# Mutating an antibody Fv against a bacterial antibiotic biosynthesis monooxygenase

The target, a bacterial antibiotic biosynthesis monooxygenase: MGEIIVNAVLTVKAGLADQVFPILSTVYKATQNEPGCLRYTLHQSIENEHQFMLYEVYQDEAALEAHIASDHYKAYREQIELYLEDRQVTKYVEMTF

The starting antibody Fv: VH: QVQLVQSGAEVKKPGSSVKVSCKASGGEDILYRISWVRQAPGQGLEYLGWIDDFLGIRKYNEKFKGRVTITADKSTSTAYMELSSLRSEDTAVYYCAREEFSFPVIHIPEFYWGQGTMVTVSS VL: DVVMTQSPLSLPVTLGQPASISCRSSQSLQLGPGGDFLYWFQQRPGQSPRRLIYKTSNRDSGVPDRFSGSGSGTDFTLKISRVEAEDVGVYYCMQGLQSPPTFGQGTKLEIK

Modelled complex:
């Protein structure tokens, strides 16, 4: 199986977006050091300032598993939980023709 | 160990602008936020806004949105606050404050203040 | 904006005696477990502010243990068990949950 694409959409509780920036910035910075993470980008919705999207690309399933097992991933998940209204994560593989 | 050094005192006429600088030393590779707070003579503290050092995200107190611009220059570790259309009510000491975030700790930032910059607006 | 109301605004205290400062917010500062988003700052005469307490009851590094914070929801208290001369200054509560952060009016502590 080729590269694994992850799209994580985070909806922050109303009024609390400023609280998550340090959390998201920290996991963003730490994930840049993962050799198996090919891309990790954070996006804020132009339509809803409380909605964010992480676009992630991993070399393979083992790289994704390494990300999920990391201390910075576990810390991010623990810290952000109280601020979220919703979190939807979808995995993809690129379709090639 | 972090030190925040602000630019010197300024005397301004009404209708002009002022730009206060805040230079940080130390704290490399640490996520931090620079906040701006002012204190009119004999009065309490009032939040102006902040900038995130890593992402460059800026937030303003809506009371000052439109008159306050907060920027940063990563190459010099310097943040700036500019207040336009000055009024006598803007006479205050302007502080920068740095919040440093330790990971993976639950948002317990270390907190450092600059020495303050007196801005006097008089005709 | 969240309104923060301190009392008293002036607090003369005899050296060695306890002091207590109240802070009330117009909205709950509670978000799950882990402490409410209420902070205490000290500003000594002629100095920049200094954070004493974060998230209701946690002392910052280097803050003497005679300072303690308590409270929940909308009602918070800063206590000094034995006031020392160096404690003279103005004390501010701040809420850090809703944007923008907002401060109380300040409580001026003086030695009488």

The site was mostly helical. The heavy-chain loops lay along the target helix from Asp18 to Lys29, covering nonpolar Phe21 and Pro22, and reached across to His72 and Ala75. The light chain hydrogen-bonded to target Gln19 and covered a hydrophobic patch of Leu16, Leu82 and Tyr83.

Antibody residues are marked heavy or light and numbered sequentially along each chain; unmarked residues belong to the target. The structures and binding outcomes are all predictions, with no experimental measurements behind them. Each candidate was built from, and compared with, the best design so far, called the reference.

## 1. Light Leu31

Histidine in place of light Leu31: predicted binding deteriorated versus the reference. The leucine had rested against target Leu16, Leu82 and Tyr83. The mutant could not be placed reliably, so its contacts were unknown, but a polar imidazole probably suited this greasy patch less well. The starting design remained the reference.

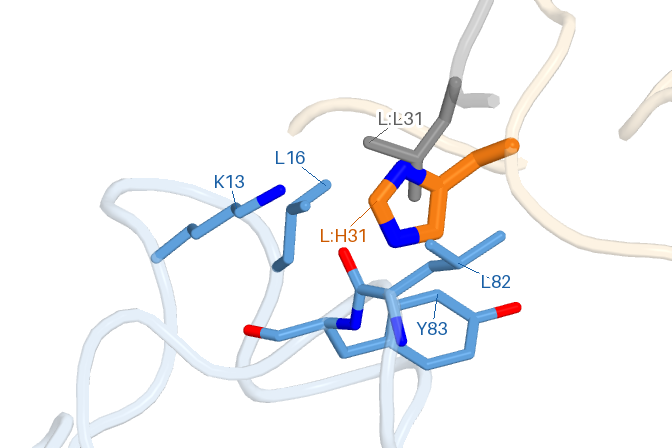
Histidine in place of light Leu31 near target Lys13, Leu16, Leu82 and Tyr83, with the old side chain gray, the new one orange and the target's residues blue. Only one of the repeated predictions is pictured each time, with dashes for its possible hydrogen bonds; the text follows the consensus of the predictions, so the two can differ.

## 2. Heavy Asp52 and Val105

For phenylalanine in place of heavy Asp52 and aspartate in place of heavy Val105, predicted binding was much higher. Heavy Asp52 had only grazed Phe21 and Ser25, whereas the new ring packed against both and against Pro22. Heavy Asp105 gave up the valine's faint contact with Gln79. Elsewhere, heavy Leu31 reached Lys29, heavy Phe103 reached Asp71, and heavy Leu55 shifted from Ser25 to Phe21.

Trading a charge for an aromatic ring beside a nonpolar surface was the likelier cause, though neither mutation was tested alone. Both were carried forward.

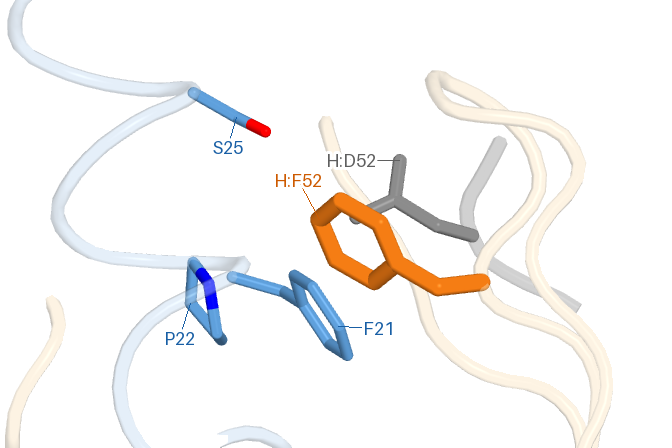
Phenylalanine in place of heavy Asp52, with target Phe21, Pro22 and Ser25.

## 3. Heavy Ile30 and Phe54

With glutamate in place of both heavy Ile30 and heavy Phe54, the modelled interface was plausibly less stable. The phenylalanine had lain against Ser25, Tyr28 and Lys29; its replacement merely brushed Ser25 and Lys29. Heavy Glu30 found no lasting partner, and heavy Leu31 lost Lys29. Packing was apparently surrendered without any salt bridge to that lysine in return, and neither mutation was kept.

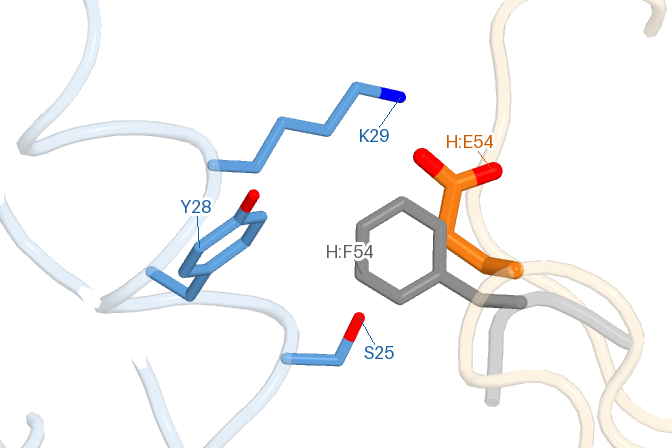
Glutamate in place of heavy Phe54, with target Ser25, Tyr28 and Lys29.

## 4. Heavy Ile57, Phe101 and Phe103

Here is what threonine in place of heavy Ile57, methionine in place of heavy Phe101 and serine in place of heavy Phe103 did: they sharply lowered predicted affinity. Heavy Ile57 had covered Phe21, heavy Phe101 had covered Pro22, and heavy Phe103 had spanned Thr26, Asp71, His72 and Ala75. No trustworthy bound structure emerged. Losing so much hydrophobic surface was a plausible cause, and the candidate was dropped.

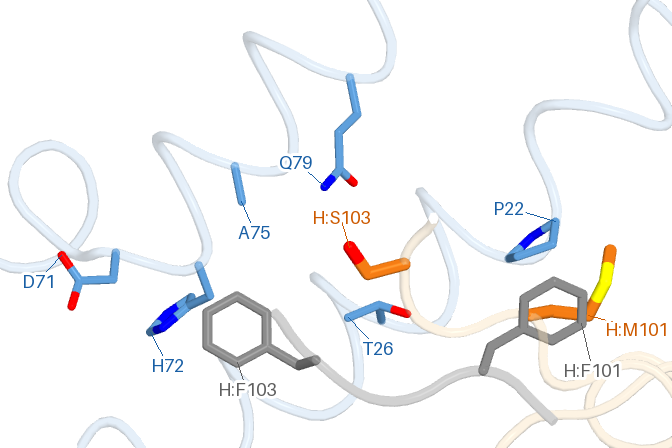
Serine in place of heavy Phe103 and methionine in place of heavy Phe101, laid onto the earlier design's pose, with target Pro22, Thr26, Asp71, His72, Ala75 and Gln79.

## 5. Heavy Ile57 and light Leu31

Tryptophan in place of heavy Ile57 and valine in place of light Leu31: computed binding fell below the reference. The tryptophan kept Phe21 and added Leu42, but the shorter valine lost Leu16 while holding Leu82 and Tyr83. Heavy Arg33 also lost its hydrogen bond to the Asp18 backbone, heavy Phe54 left Ser25, and heavy Leu55 left Phe21. The bulky indole may have displaced its neighbours. The reference stood.

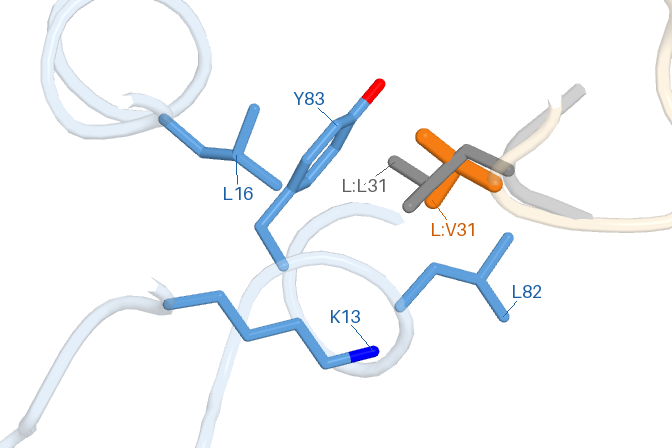
Valine in place of light Leu31, with target Lys13, Leu16, Leu82 and Tyr83.

## 6. Heavy Ile30 and Leu55

For phenylalanine in place of heavy Ile30 and valine in place of heavy Leu55, expected binding was much lower. The new ring only skimmed Lys29, as the isoleucine had. The valine, perhaps too short, lost the leucine's packing on Phe21 and just grazed Ser25. Light Gln98 gained contact with Gly15, but heavy Arg33 again lost Asp18 and heavy Phe54 lost Ser25. Both mutations were discarded.

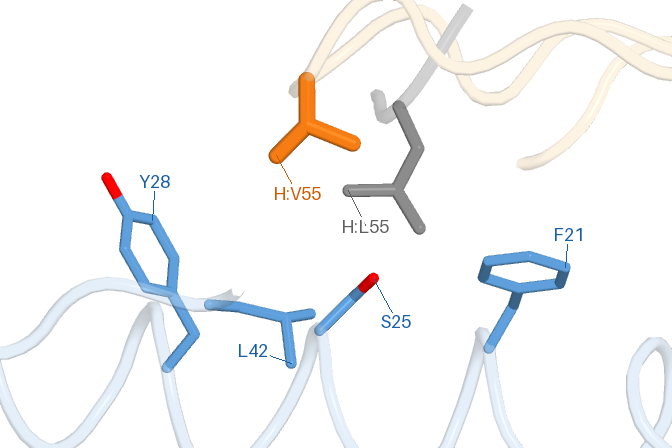
Valine in place of heavy Leu55, with target Phe21, Ser25, Tyr28 and Leu42.

## 7. Heavy Arg33 and Phe103, light Pro33

With tyrosine in place of heavy Arg33, tryptophan in place of heavy Phe103 and leucine in place of light Pro33, the interface was predicted to be far less stable. The tyrosine preserved the bond to the Asp18 backbone and added packing on Pro22. The tryptophan held Thr26 and His72 but lost Asp71 and Ala75, while the leucine scarcely met Leu82, where the proline had packed. These losses may have outweighed the gain. Nothing was carried forward.

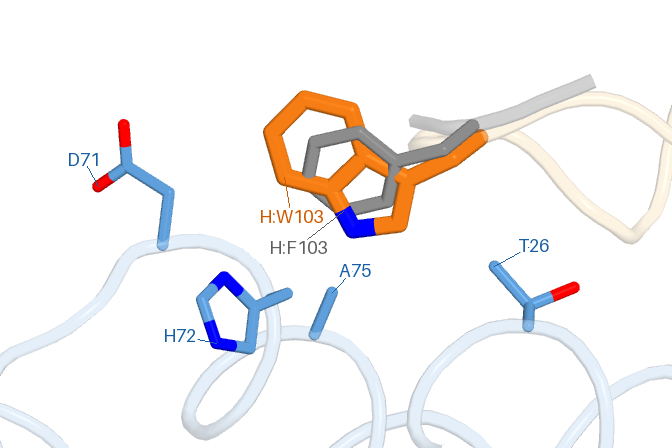
Tryptophan in place of heavy Phe103, with target Thr26, Asp71, His72 and Ala75.

## 8. Heavy Asp29 and Phe54, light Leu97

Glycine in place of heavy Asp29, leucine in place of heavy Phe54 and phenylalanine in place of light Leu97 greatly lowered predicted affinity. The aspartate's salt bridge and backbone hydrogen bond to Lys29 vanished, as did the packing of heavy position 54 on Ser25, Tyr28 and Lys29. Light Phe97 reproduced the old contacts with Leu16 and Gln19, so suspicion fell on the heavy-chain pair. The reference was unchanged.

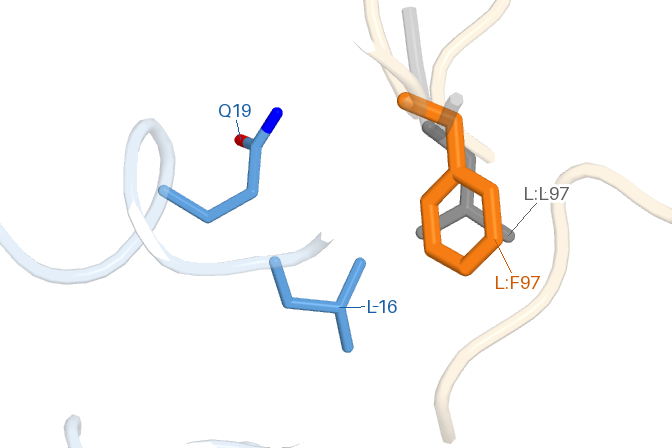
Phenylalanine in place of light Leu97, with target Leu16 and Gln19.

## 9. Heavy Ile34 and light Gly96

Leucine in place of heavy Ile34 and proline in place of light Gly96: predicted binding improved over the reference. Heavy position 34 made no stable target contact before or after, and the proline retained the glycine's backbone hydrogen bond to Gln19. A new hydrogen bond appeared elsewhere, from heavy His107 to Tyr83.

The mutated residues' own contacts did not explain the gain. Proline restricts the backbone and might have steadied its loop in the bound shape. Both mutations were kept.

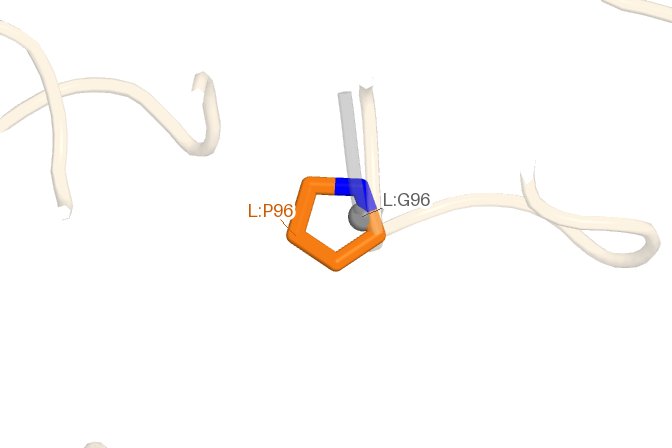
Proline in place of light Gly96, with no target residue near enough to be drawn.

## 10. Heavy Ile30 and Arg33

For aspartate in place of heavy Ile30 and leucine in place of heavy Arg33, modelled binding was lower. The aspartate formed a salt bridge with Lys29, where the isoleucine had made no consistent contact. The leucine side chain, however, could not replace the arginine's hydrogen bond to the Asp18 backbone. Salt bridges exposed to water often contribute little, which may be why this exchange did not pay. Neither mutation survived.

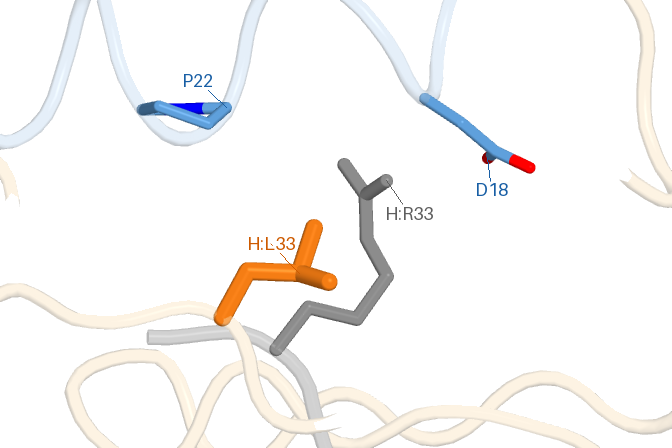
Leucine in place of heavy Arg33, with target Asp18 and Pro22.

## 11. Heavy Phe54 and Phe101

With isoleucine in place of both heavy Phe54 and heavy Phe101, the computed interface was plausibly much less stable. Heavy Ile54 kept Lys29 but lost Ser25 and Tyr28, while heavy Ile101 still met Pro22. Heavy Phe103 picked up Pro22, Ile23 and Gln79, yet heavy Leu31 came away from Ser25, Thr26 and Lys29. Branched side chains seemed poor substitutes for one or both flat rings, and the reference was retained.

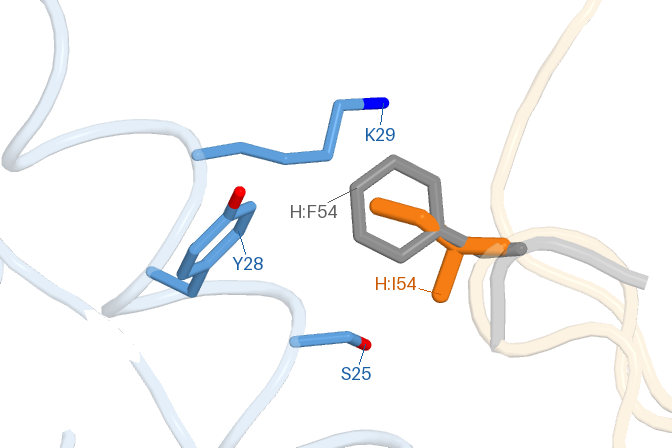
Isoleucine in place of heavy Phe54, with target Ser25, Tyr28 and Lys29.

## 12. Heavy Leu31 and Phe103, light Gly35

Isoleucine in place of heavy Leu31, tryptophan in place of heavy Phe103 and isoleucine in place of light Gly35 left predicted affinity about unchanged. Heavy Ile31 held Ser25 and Thr26 but not Lys29. Light Ile35 brushed Leu82, and light Leu31 lost Leu16. The tryptophan matched the phenylalanine's packing on Thr26, Asp71 and Ala75, a caution against blaming it alone for candidate 7. These mutations were not adopted.

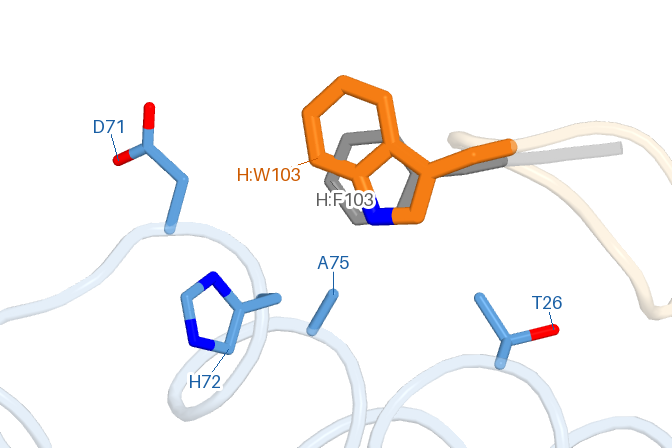
Tryptophan in place of heavy Phe103, with target Thr26, Asp71, His72 and Ala75.

## 13. Heavy Leu31, Ile57 and Pro104

Isoleucine in place of heavy Leu31, with arginine in place of both heavy Ile57 and heavy Pro104: predicted binding surpassed the reference. Heavy Ile31 kept Ser25, Thr26 and Lys29. Heavy Arg57 still packed on Phe21 and added a hydrogen bond to Gln44, as a long nonpolar stem with a polar tip can. Heavy Arg104 lost the proline's backbone bond to Gln79 and only grazed Asp71.

Heavy Phe103 gained Ala30, while heavy Phe54 lost Lys29, heavy Lys59 stopped packing on Asp18, and heavy His107 lost Tyr83. The Gln44 bond may have tipped this mixed balance, but it was not isolated. All three mutations were carried forward.

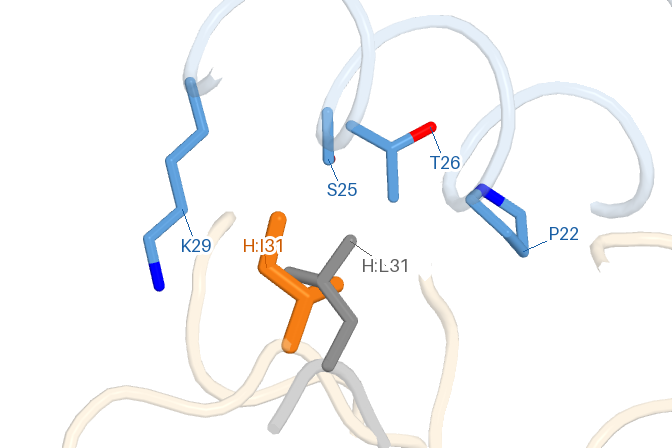
Isoleucine in place of heavy Leu31, with target Pro22, Ser25, Thr26 and Lys29.

## 14. Heavy Arg33 and Ser102

For tryptophan in place of heavy Arg33 and methionine in place of heavy Ser102, predicted binding was lower. The indole lay against Asp18, Phe21 and Pro22 but lacked the arginine's bond to the Asp18 backbone. The methionine lost the serine's slight contact with Thr26. Extra packing may not have repaid the loss of a hydrogen bond and a positive charge near Asp18. The candidate was set aside.

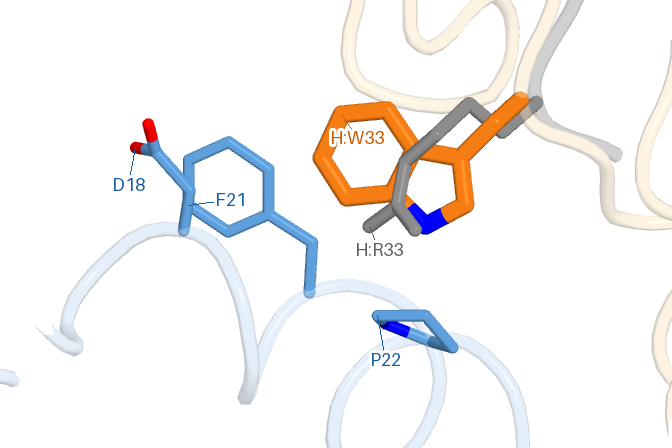
Tryptophan in place of heavy Arg33, with target Asp18, Phe21 and Pro22.

## 15. Heavy Ile106

With valine in place of heavy Ile106, the modelled interface was plausibly more stable. The valine gave up Thr26, kept Pro22, Ile23 and Gln79, and gained a backbone hydrogen bond to Gln79. Heavy His107 also recovered its bond to Tyr83. As the only mutation, it earned the credit and was kept; the smaller side chain probably let the loop settle into better hydrogen-bonding geometry.

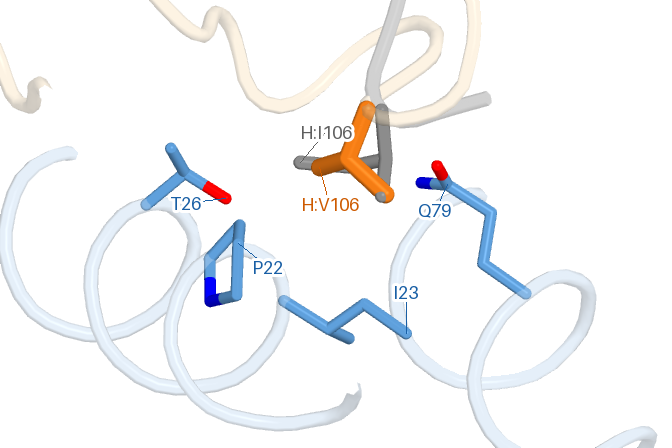
Valine in place of heavy Ile106, with target Pro22, Ile23, Thr26 and Gln79.

## 16. Heavy Phe54 and Arg104

Here is what leucine in place of heavy Phe54 and lysine in place of heavy Arg104 did: they lowered predicted affinity. The ring's packing on Ser25 and Tyr28 shrank to a glancing contact with Ser25, although heavy Lys59 regained packing on Asp18. Heavy position 104 was marginal with either side chain, making the missing ring the likelier cause. Neither mutation was kept.

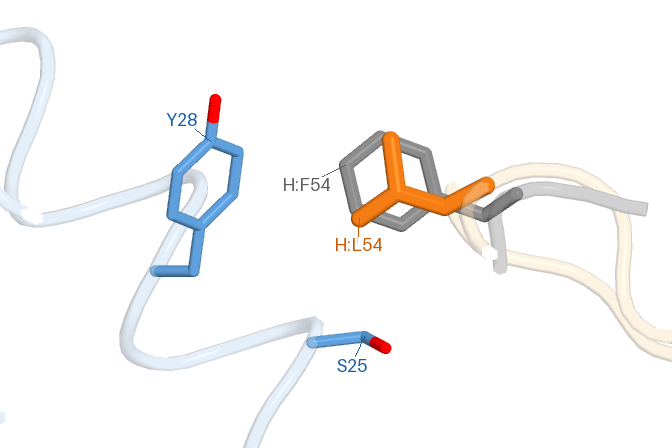
Leucine in place of heavy Phe54, with target Ser25 and Tyr28.

## What this target wants from a binder

Candidate 15 was the best design overall, with far better predicted binding than the start. It carried heavy Ile31, Leu34, Phe52, Arg57, Arg104, Asp105 and Val106, along with light Pro96.

Its sequence: VH: QVQLVQSGAEVKKPGSSVKVSCKASGGEDIIYRLSWVRQAPGQGLEYLGWIFDFLGRRKYNEKFKGRVTITADKSTSTAYMELSSLRSEDTAVYYCAREEFSFRDVHIPEFYWGQGTMVTVSS VL: DVVMTQSPLSLPVTLGQPASISCRSSQSLQLGPGGDFLYWFQQRPGQSPRRLIYKTSNRDSGVPDRFSGSGSGTDFTLKISRVEAEDVGVYYCMQPLQSPPTFGQGTKLEIK

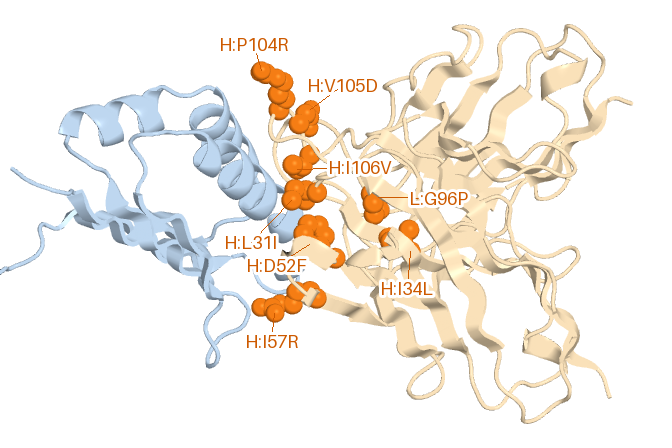
The final complex, with the target pale blue, the antibody pale orange and the side chains that differ from the start as orange spheres.

The predictions favored aromatic cover along the target helix: heavy Trp50 and Phe52 around Phe21, heavy Phe101 on Pro22, heavy Phe54 on Ser25 and Tyr28, and heavy Phe103 spanning Thr26 to Asp71 and His72. Between these, they favored aliphatic residues of suitable length, with leucine at heavy 55 and light 31, leucine or isoleucine at heavy 31, and valine at heavy 106.

The favored polar contacts joined heavy Asp29 to Lys29, heavy Lys59 to Asp18, heavy Arg57 to Gln44 and heavy His107 to Tyr83. Backbone hydrogen bonds tied light 96 and 97 to Gln19, and heavy 103 and 106 to Gln79.

The predictions disfavored histidine at light 31, and every candidate that shortened light Leu31 or heavy Leu55, removed the ring of heavy Phe54 or replaced heavy Arg33, although that arginine's bond to Asp18 was not among the final contacts. Apart from the histidine, these changes always came with others, so the individual preferences remain inferences.